Interviewer: What is the target, and where does the binder sit?

Designer: It is a FecR N-terminal domain-containing protein from Pseudomonas turukhanskensis, possibly just one domain. An 85-residue minibinder lies against its helices and C-terminal tail. All structures and outcomes here are computational predictions, presumably reasonable guesses but not measured results.

Interviewer: Here is the target: MAMNERDPANNSVIKKAAYWVLRLHEEDCGVAERQAFAVWVQTNPEHAFEYAKMLEIWDQSERLPAVMKQRL

And the starting binder, our initial lead: HKKLKKKKKKKIFKKLKKIAIIIIRLIKTGNFIEAYDLLQELEQEDPEMAEYAMEMLEWIVENNGSKAFKNDLKEFKKFIKEERQ

Modelled complex:
């Protein structure tokens, strides 16, 4: 097998968690999307776990300096 | 023109931040191959965006990360160097 033996489904959960963290912090996130998140997070304890871990990283990322924000 | 450039920059910043926090989580869980794959995809799109995402990631880890987390980043950078040889 390849060097990475991690379950591909776990990696997709990580990416989905990142999607939801960013989406839920957008001003235009509506009721239908919040309901979809509620279903997703309740479907599997791993989803809730990965969401919580991603939210920790997101909180850290909110301290990025303004100069980096203007770099582009 | 200026208004459109500013809106595009905000969209790119959000994209890069999302990629950076995904890579951070992948590094913390030992998924170095997947983390590197994401970085390479971004490099193929625009090397400057990949460089910027890596700088964001490094800032987050250096200013918020535990000693163990900072070590994980060092190991990831070592992994990248070896893969590029």
């Amino acid at each position: 097998m390849a060097m990475n033996e991690r379950d591909p489904a776990n990696n997709s959960v990580i990416k989905k968690a990142a999607y939801w963290v960013l989406r839920l912090h957008e001003e235009d996130c509506g009721v239908a999307e919040r309901q979809a998140f509620a279903v997703w997070v309740q479907t599997n304890p791993e989803h809730a776990f990965e969401y919580a871990k991603m939210l920790e990283i997101w909180d850290q990322s909110e301290r990025l300096p303004a100069v980096m924000k203007q770099r582009l | 023109h200026k208004k459109l450039k500013k809106k595009k920059k905000k969209k790119i910043f959000k994209k890069l931040k999302k990629i950076a926090i995904i890579i951070i989580r992948l590094i913390k869980t030992g998924n170095f191959i997947e983390a590197y794959d994401l970085l390479q995809e971004l490099e193929q799109e625009d090397p400057e965006m990949a460089e910027y995402a890596m700088e964001m990631l490094e800032w987050i880890v250096e200013n918020n990360g535990s000693k163990a987390f900072k070590n994980d980043l060092k190991e990831f950078k070592k992994f990248i160097k070896e893969e590029r040889q």

What do the binder substitutions p.Phe13Glu and p.Thr29Ile do?

Designer: Phe13, in helix 1, rests on target Leu64 and Lys69, while Thr29 grazes target Arg6 and Ile14. The pair is expected to hurt. Glu13 meets target Leu72 instead, and binder Lys9 and Ile12 lose that residue. A charge probably suits this greasy patch poorly.

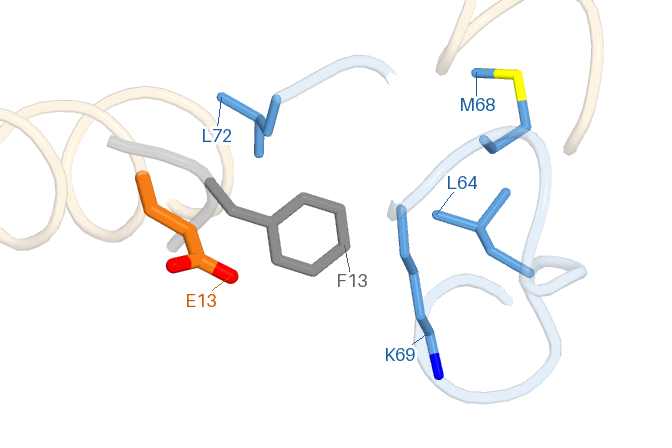
Binder p.Phe13Glu beside target Leu64, Met68, Lys69 and Leu72, with the old side chain gray, the new orange and the target blue. Here and below, any dashes link polar atoms that lie close in one sampled model; some don't hold up in repeat predictions, and the text doesn't count them.

Interviewer: And p.Ile24Val, p.Ile33Val and p.Leu38Phe?

Designer: Ile24 touches target Ile57, Leu38 touches target Lys15, and Ile33 has no steady partner. This design is expected to hurt. Val24 and Phe38 keep those partners, so the contacts leave the result unexplained.

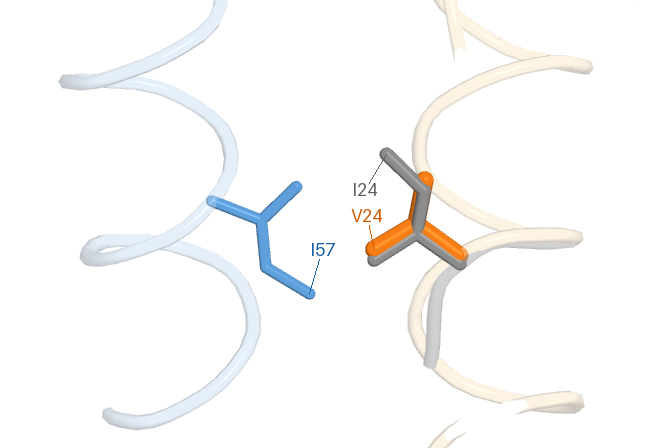
Binder p.Ile24Val beside target Ile57.

Interviewer: What about p.Lys14Met, p.Tyr52Trp and p.Ile60Ala?

Designer: Lys14 skims target Leu22 and Glu26. In helix 3, Tyr52 lies against target Met68, Arg71 and Leu72, hydrogen-bonding to Met68's backbone, and Ile60 meets target Ser61. Expect these to hurt. Met14 gains target Trp58, but Trp52 trades its packing for target Leu64 while keeping the bond, and Ala60 hardly reaches the target. Lost packing may outweigh the gain.

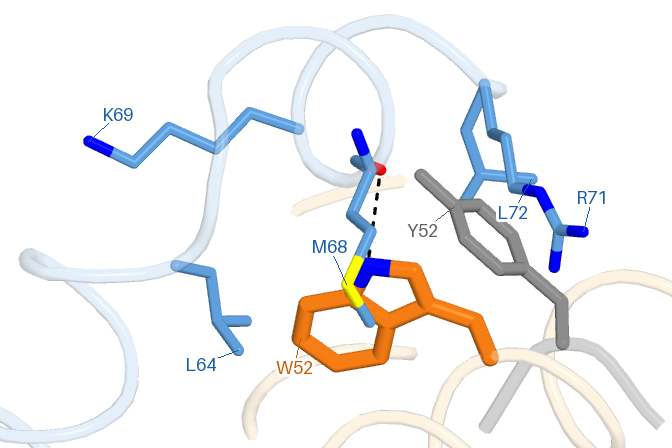
Binder p.Tyr52Trp with target Leu64, Met68, Arg71 and Leu72.

Interviewer: How do p.Leu26Lys, p.Glu34Tyr and p.Tyr52Arg fare?

Designer: Leu26 covers target Asn11 and Ile14. Glu34 hydrogen-bonds to that asparagine and pairs with target Lys15, while Tyr52 holds the tail. Together they are expected to hurt badly, and no reliable binding arrangement emerges. Putting charges into packed positions while removing a salt bridge could explain it.

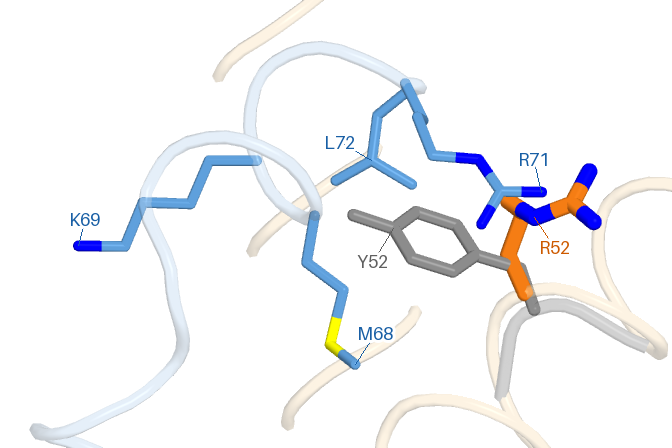
Binder p.Tyr52Arg near target Met68, Arg71 and Leu72.

Interviewer: Then p.Ile33Met with p.Glu83Met?

Designer: Neither position, in helices 2 and 4, contacts the target steadily. The expected effect is about neutral. Both methionines also stay off the interface, which probably explains it, though binder Glu34 loses its hydrogen bond to target Asn11.

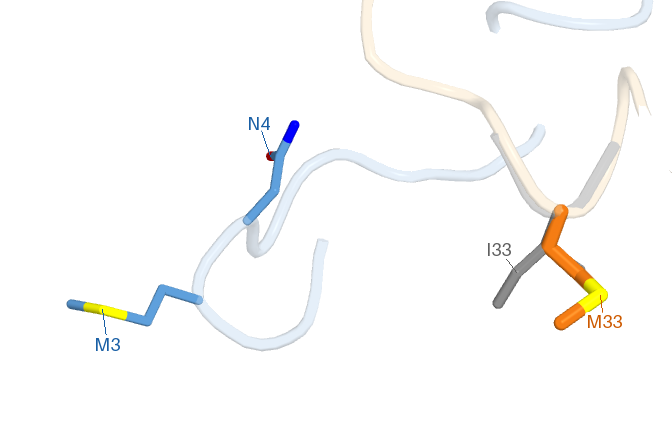
Binder p.Ile33Met near target Met3 and Asn4.

Interviewer: What of p.Asn31Thr, p.Tyr52Ile and p.Trp59His?

Designer: Loop residue Asn31 hydrogen-bonds to target Arg6 and Asn11. Tyr52 grips the tail, and Trp59 spans target Arg63, Leu64, Pro65 and Met68. The combination is expected to hurt. Thr31 and Ile52 lack the old hydrogen bonds, and His59 retains only target Pro65. Smaller side chains seem to cover this surface less well.

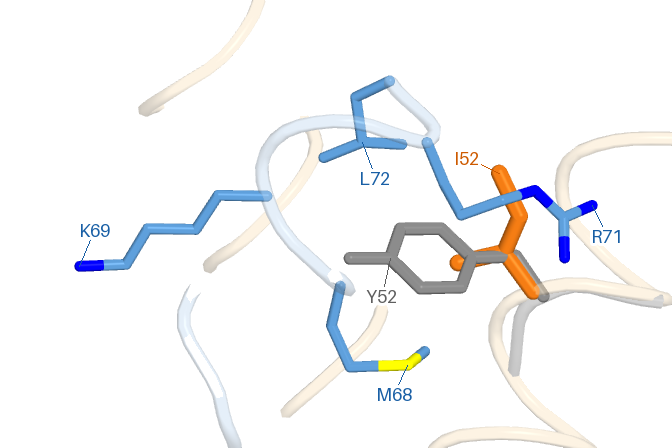
Binder p.Tyr52Ile with target Met68, Arg71 and Leu72.

Interviewer: And p.Asn64Leu with p.Phe69Leu?

Designer: Asn64, in helix 3, touches target Gln60 and hydrogen-bonds to target Arg63. Phe69 has no stable contact. These are expected to help, and both enter the current lead. Binder Leu64 nestles against both target residues without the bond, while Leu69 stays clear. Leucine may suit their hydrocarbon stems, though either substitution could be responsible.

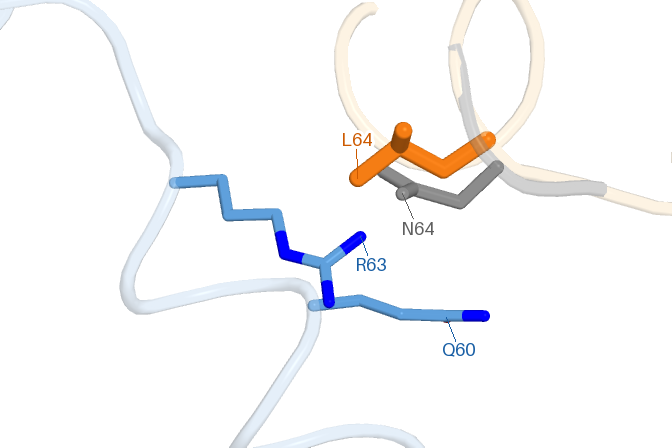
Binder p.Asn64Leu beside target Gln60 and Arg63.

Interviewer: From that lead, what about p.Leu26Ile, p.Leu38Lys and p.Glu51Arg?

Designer: Leu26 sits by target Asn11 and Ile14, Leu38 by target Lys15, and Glu51 has no regular partner. The substitutions are expected to hurt severely, leaving the placement uncertain. Lys38 might repel target Lys15, which the leucine touched.

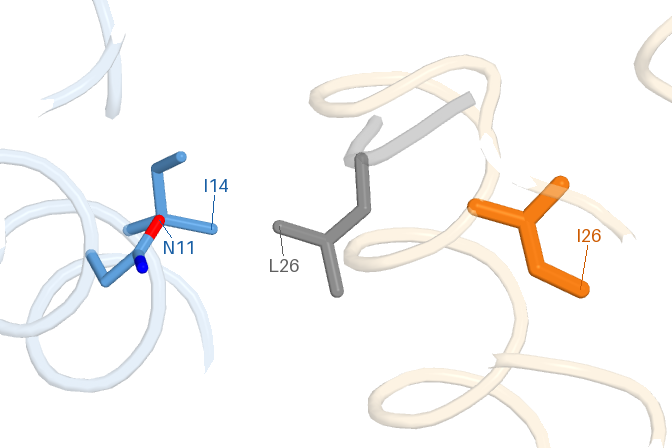
Binder p.Leu26Ile near target Asn11 and Ile14.

Interviewer: How about p.Lys17Glu, p.Ile21Val and p.Arg25Tyr?

Designer: All lie along helix 1. Lys17 pairs with target Glu62, and Ile21 fits against target Met54, Ile57 and Trp58. Arg25 pairs with target Glu50 and lies across target Ile14, Lys53, Met54 and Ile57. This is expected to hurt greatly, with no dependable complex. Reversing a charge, removing another and trimming the hydrophobic centre plausibly add up.

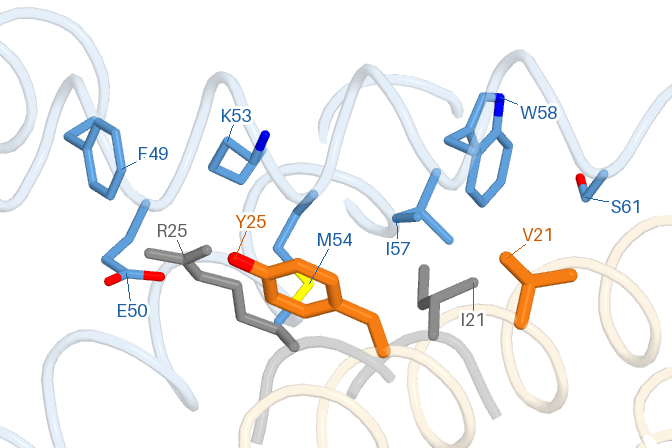
Binder p.Arg25Tyr and p.Ile21Val with target Glu50, Met54, Ile57 and Trp58.

Interviewer: And p.Arg25Lys, p.Glu55Asp and p.Asn71Arg?

Designer: Arg25 has those same partners, Glu55 pairs with target Arg71, and Asn71 makes no lasting contact. The set is expected to help, so this becomes the current lead. The binder shifts, putting Lys25 on target Lys15 and Ala18. Asp55 keeps its salt bridge, binder Arg71 pairs with target Glu5, and binder Lys18 with target Glu26. Binder Ile21 adds target Ala18 and Leu22. The new arrangement may match charges better, but no substitution is isolated.

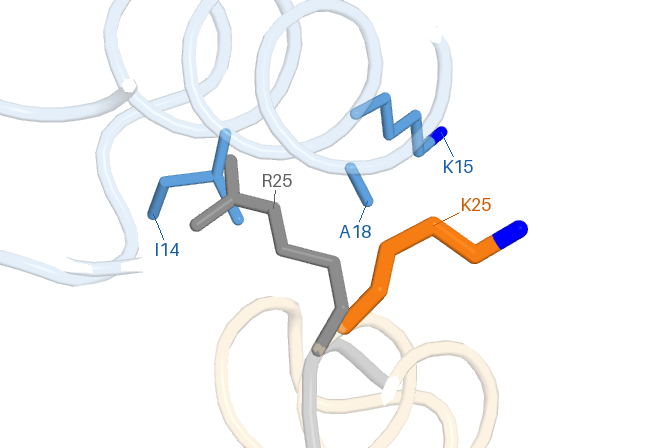
Binder p.Arg25Lys with target Ile14, Lys15 and Ala18, the old binder overlaid on the new pose.

Interviewer: What follows from p.Lys9Ala, p.Lys25Arg and p.Gly30Leu?

Designer: Lys9 leans on target Leu72 and hydrogen-bonds to its backbone, Lys25 meets target Lys15 and Ala18, and Gly30 sits unengaged in a loop. Expect them to hurt considerably. The binder shifts again and Arg25 regains target Glu50, but Ala9 and Leu30 only brush the target. Losing the tail bond or the loop's flexibility may be costly.

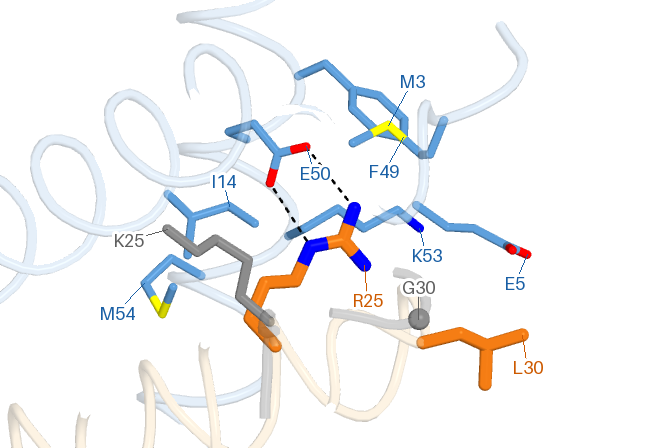
Binder p.Lys25Arg and p.Gly30Leu near target Glu5, Ile14, Glu50 and Met54, the old binder overlaid on the new pose.

Interviewer: And p.Lys8Glu with p.Ala68Lys?

Designer: Lys8 has no steady partner, and Ala68 just grazes target Glu5. The pair is expected to hurt a great deal. Neither replacement engages the target. Binder Phe13, Thr29 and Trp59 lose some packing, but the contacts hardly explain so large an effect.

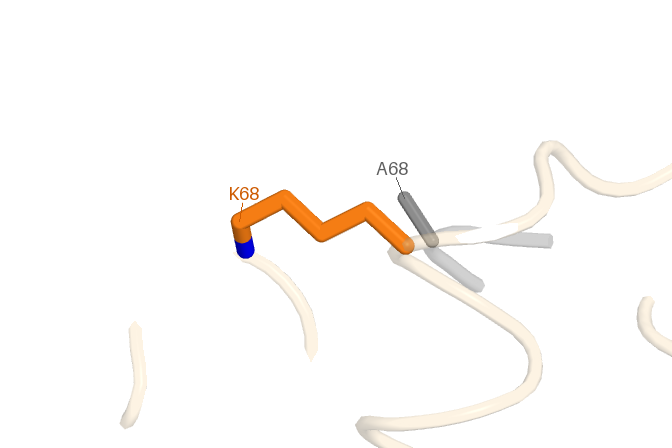
Binder p.Ala68Lys, the old binder overlaid on the new pose, with no target residue close enough to draw.

Interviewer: What about p.Tyr52Trp with p.Leu64Trp?

Designer: Tyr52 still holds the tail, and in the current lead binder Leu64 lies on target Glu56, Ile57 and Gln60. These are expected to hurt sharply, and the model cannot place the binder confidently. The bulkier rings may crowd both sites.

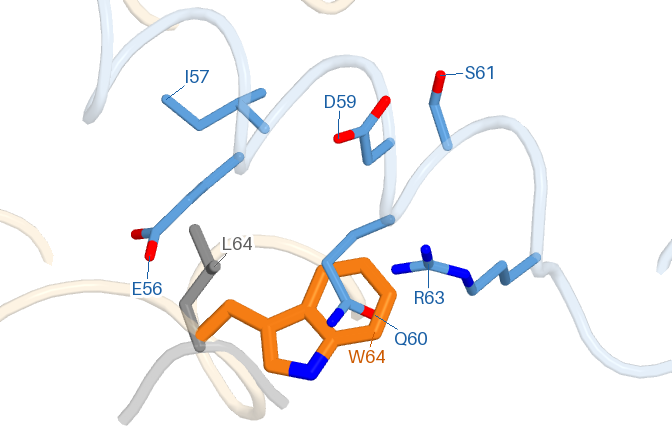
Binder p.Leu64Trp overlaid on the earlier pose, near target Glu56, Ile57 and Gln60.

Interviewer: And p.Leu16Phe, p.Lys17Phe and p.Ile24Val?

Designer: Leu16 skims target Leu72, and Ile24 touches target Ile57. Lys17 lies along target Trp58 and Ser61 and pairs with target Glu62. The design is expected to hurt heavily, with no trustworthy placement. Phenylalanine cannot form that salt bridge, which may contribute.

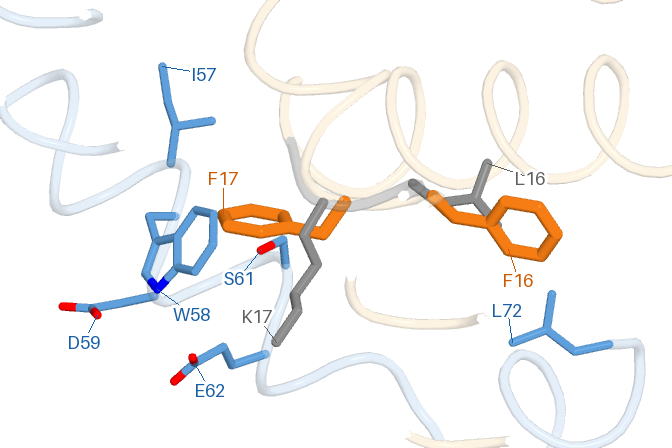
Binder p.Lys17Phe and p.Leu16Phe overlaid on the earlier pose, near target Trp58, Ser61, Glu62 and Leu72.

Interviewer: How do p.Lys28Leu, p.Met56Phe and p.Ile60Leu do?

Designer: Lys28 touches target Ile14, near the like charge of target Lys53. Met56 meets target Leu64, and Ile60 meets target Ile57, Gln60 and Ser61. They are expected to hurt substantially. Leu28 removes the charge, but target Ser61 passes from Leu60 to Phe56, binder Tyr52 loses its backbone bond, and Trp59 leaves target Leu64. The added bulk may unseat helix 3.

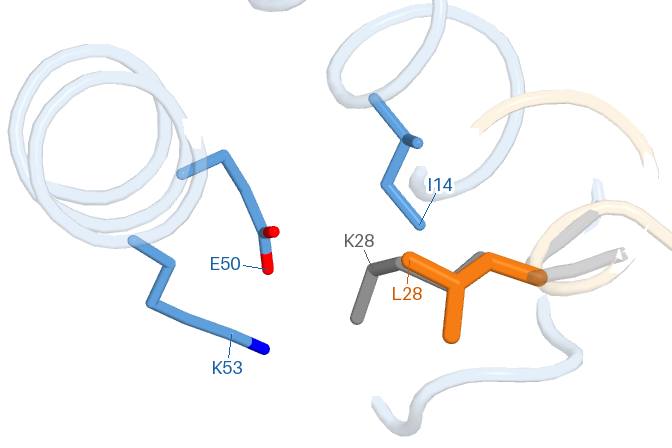
Binder p.Lys28Leu with target Ile14, Glu50 and Lys53.

Interviewer: And p.Lys25Leu, p.Tyr52Met and p.Asp55Asn?

Designer: Lys25 rests on target Lys15 and Ala18, Tyr52 bonds to the tail, and Asp55 pairs with target Arg71. Expect these to hurt badly, with no convincing complex. Methionine lacks the hydroxyl and asparagine the charge, so the hold on the tail probably weakens.

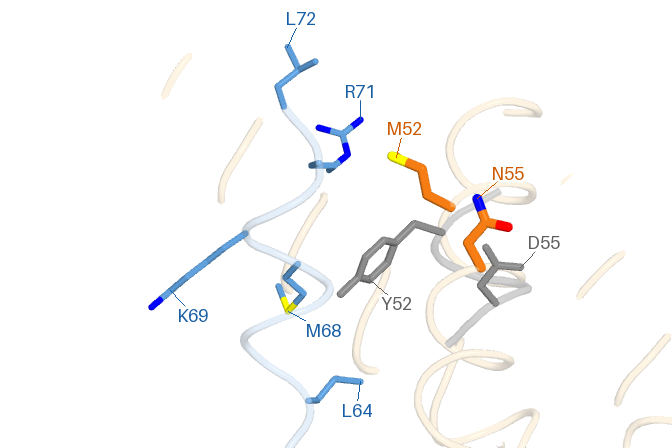
Binder p.Tyr52Met and p.Asp55Asn with target Met68, Arg71 and Leu72.

Interviewer: Which design comes out best?

Designer: The current lead, carrying p.Arg25Lys, p.Glu55Asp, p.Asn64Leu, p.Phe69Leu and p.Asn71Arg. Its interface is confidently modelled, and it is predicted to bind better than the start: HKKLKKKKKKKIFKKLKKIAIIIIKLIKTGNFIEAYDLLQELEQEDPEMAEYAMDMLEWIVENLGSKALKRDLKEFKKFIKEERQ

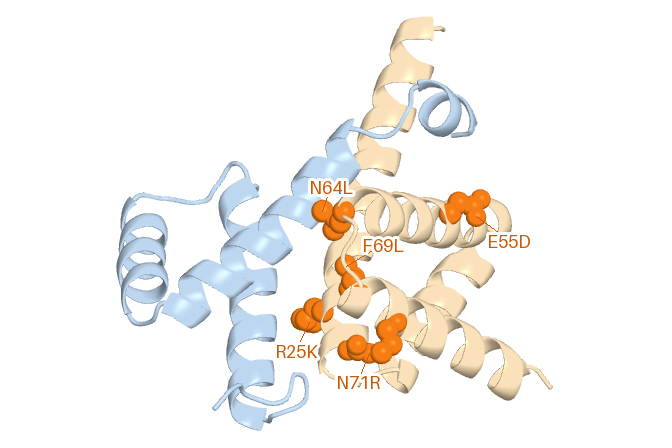
The final complex, target pale blue and binder pale orange, with side chains that differ from the start as orange spheres.

Interviewer: So what does this target want?

Designer: The predictions favor aliphatic binder residues at 21, 24, 60 and 64 around target Ile57, with Phe13, Tyr52 and Trp59 covering the target's C-terminal stretch and Lys9 bonding to its end. They favor matched charges around that core: binder Lys17, Lys18 and Arg71 against target Glu62, Glu26 and Glu5, and binder Asp55 against target Arg71. Lysine at 25 accompanies the preferred pose.

Because the substitutions come in groups, the cautions are tentative. Avoid replacing Tyr52, removing Lys17's charge, charging the hydrophobic contacts, shrinking Ile21, Ile24 or Trp59, or putting bulky rings at binder positions 56 and 64.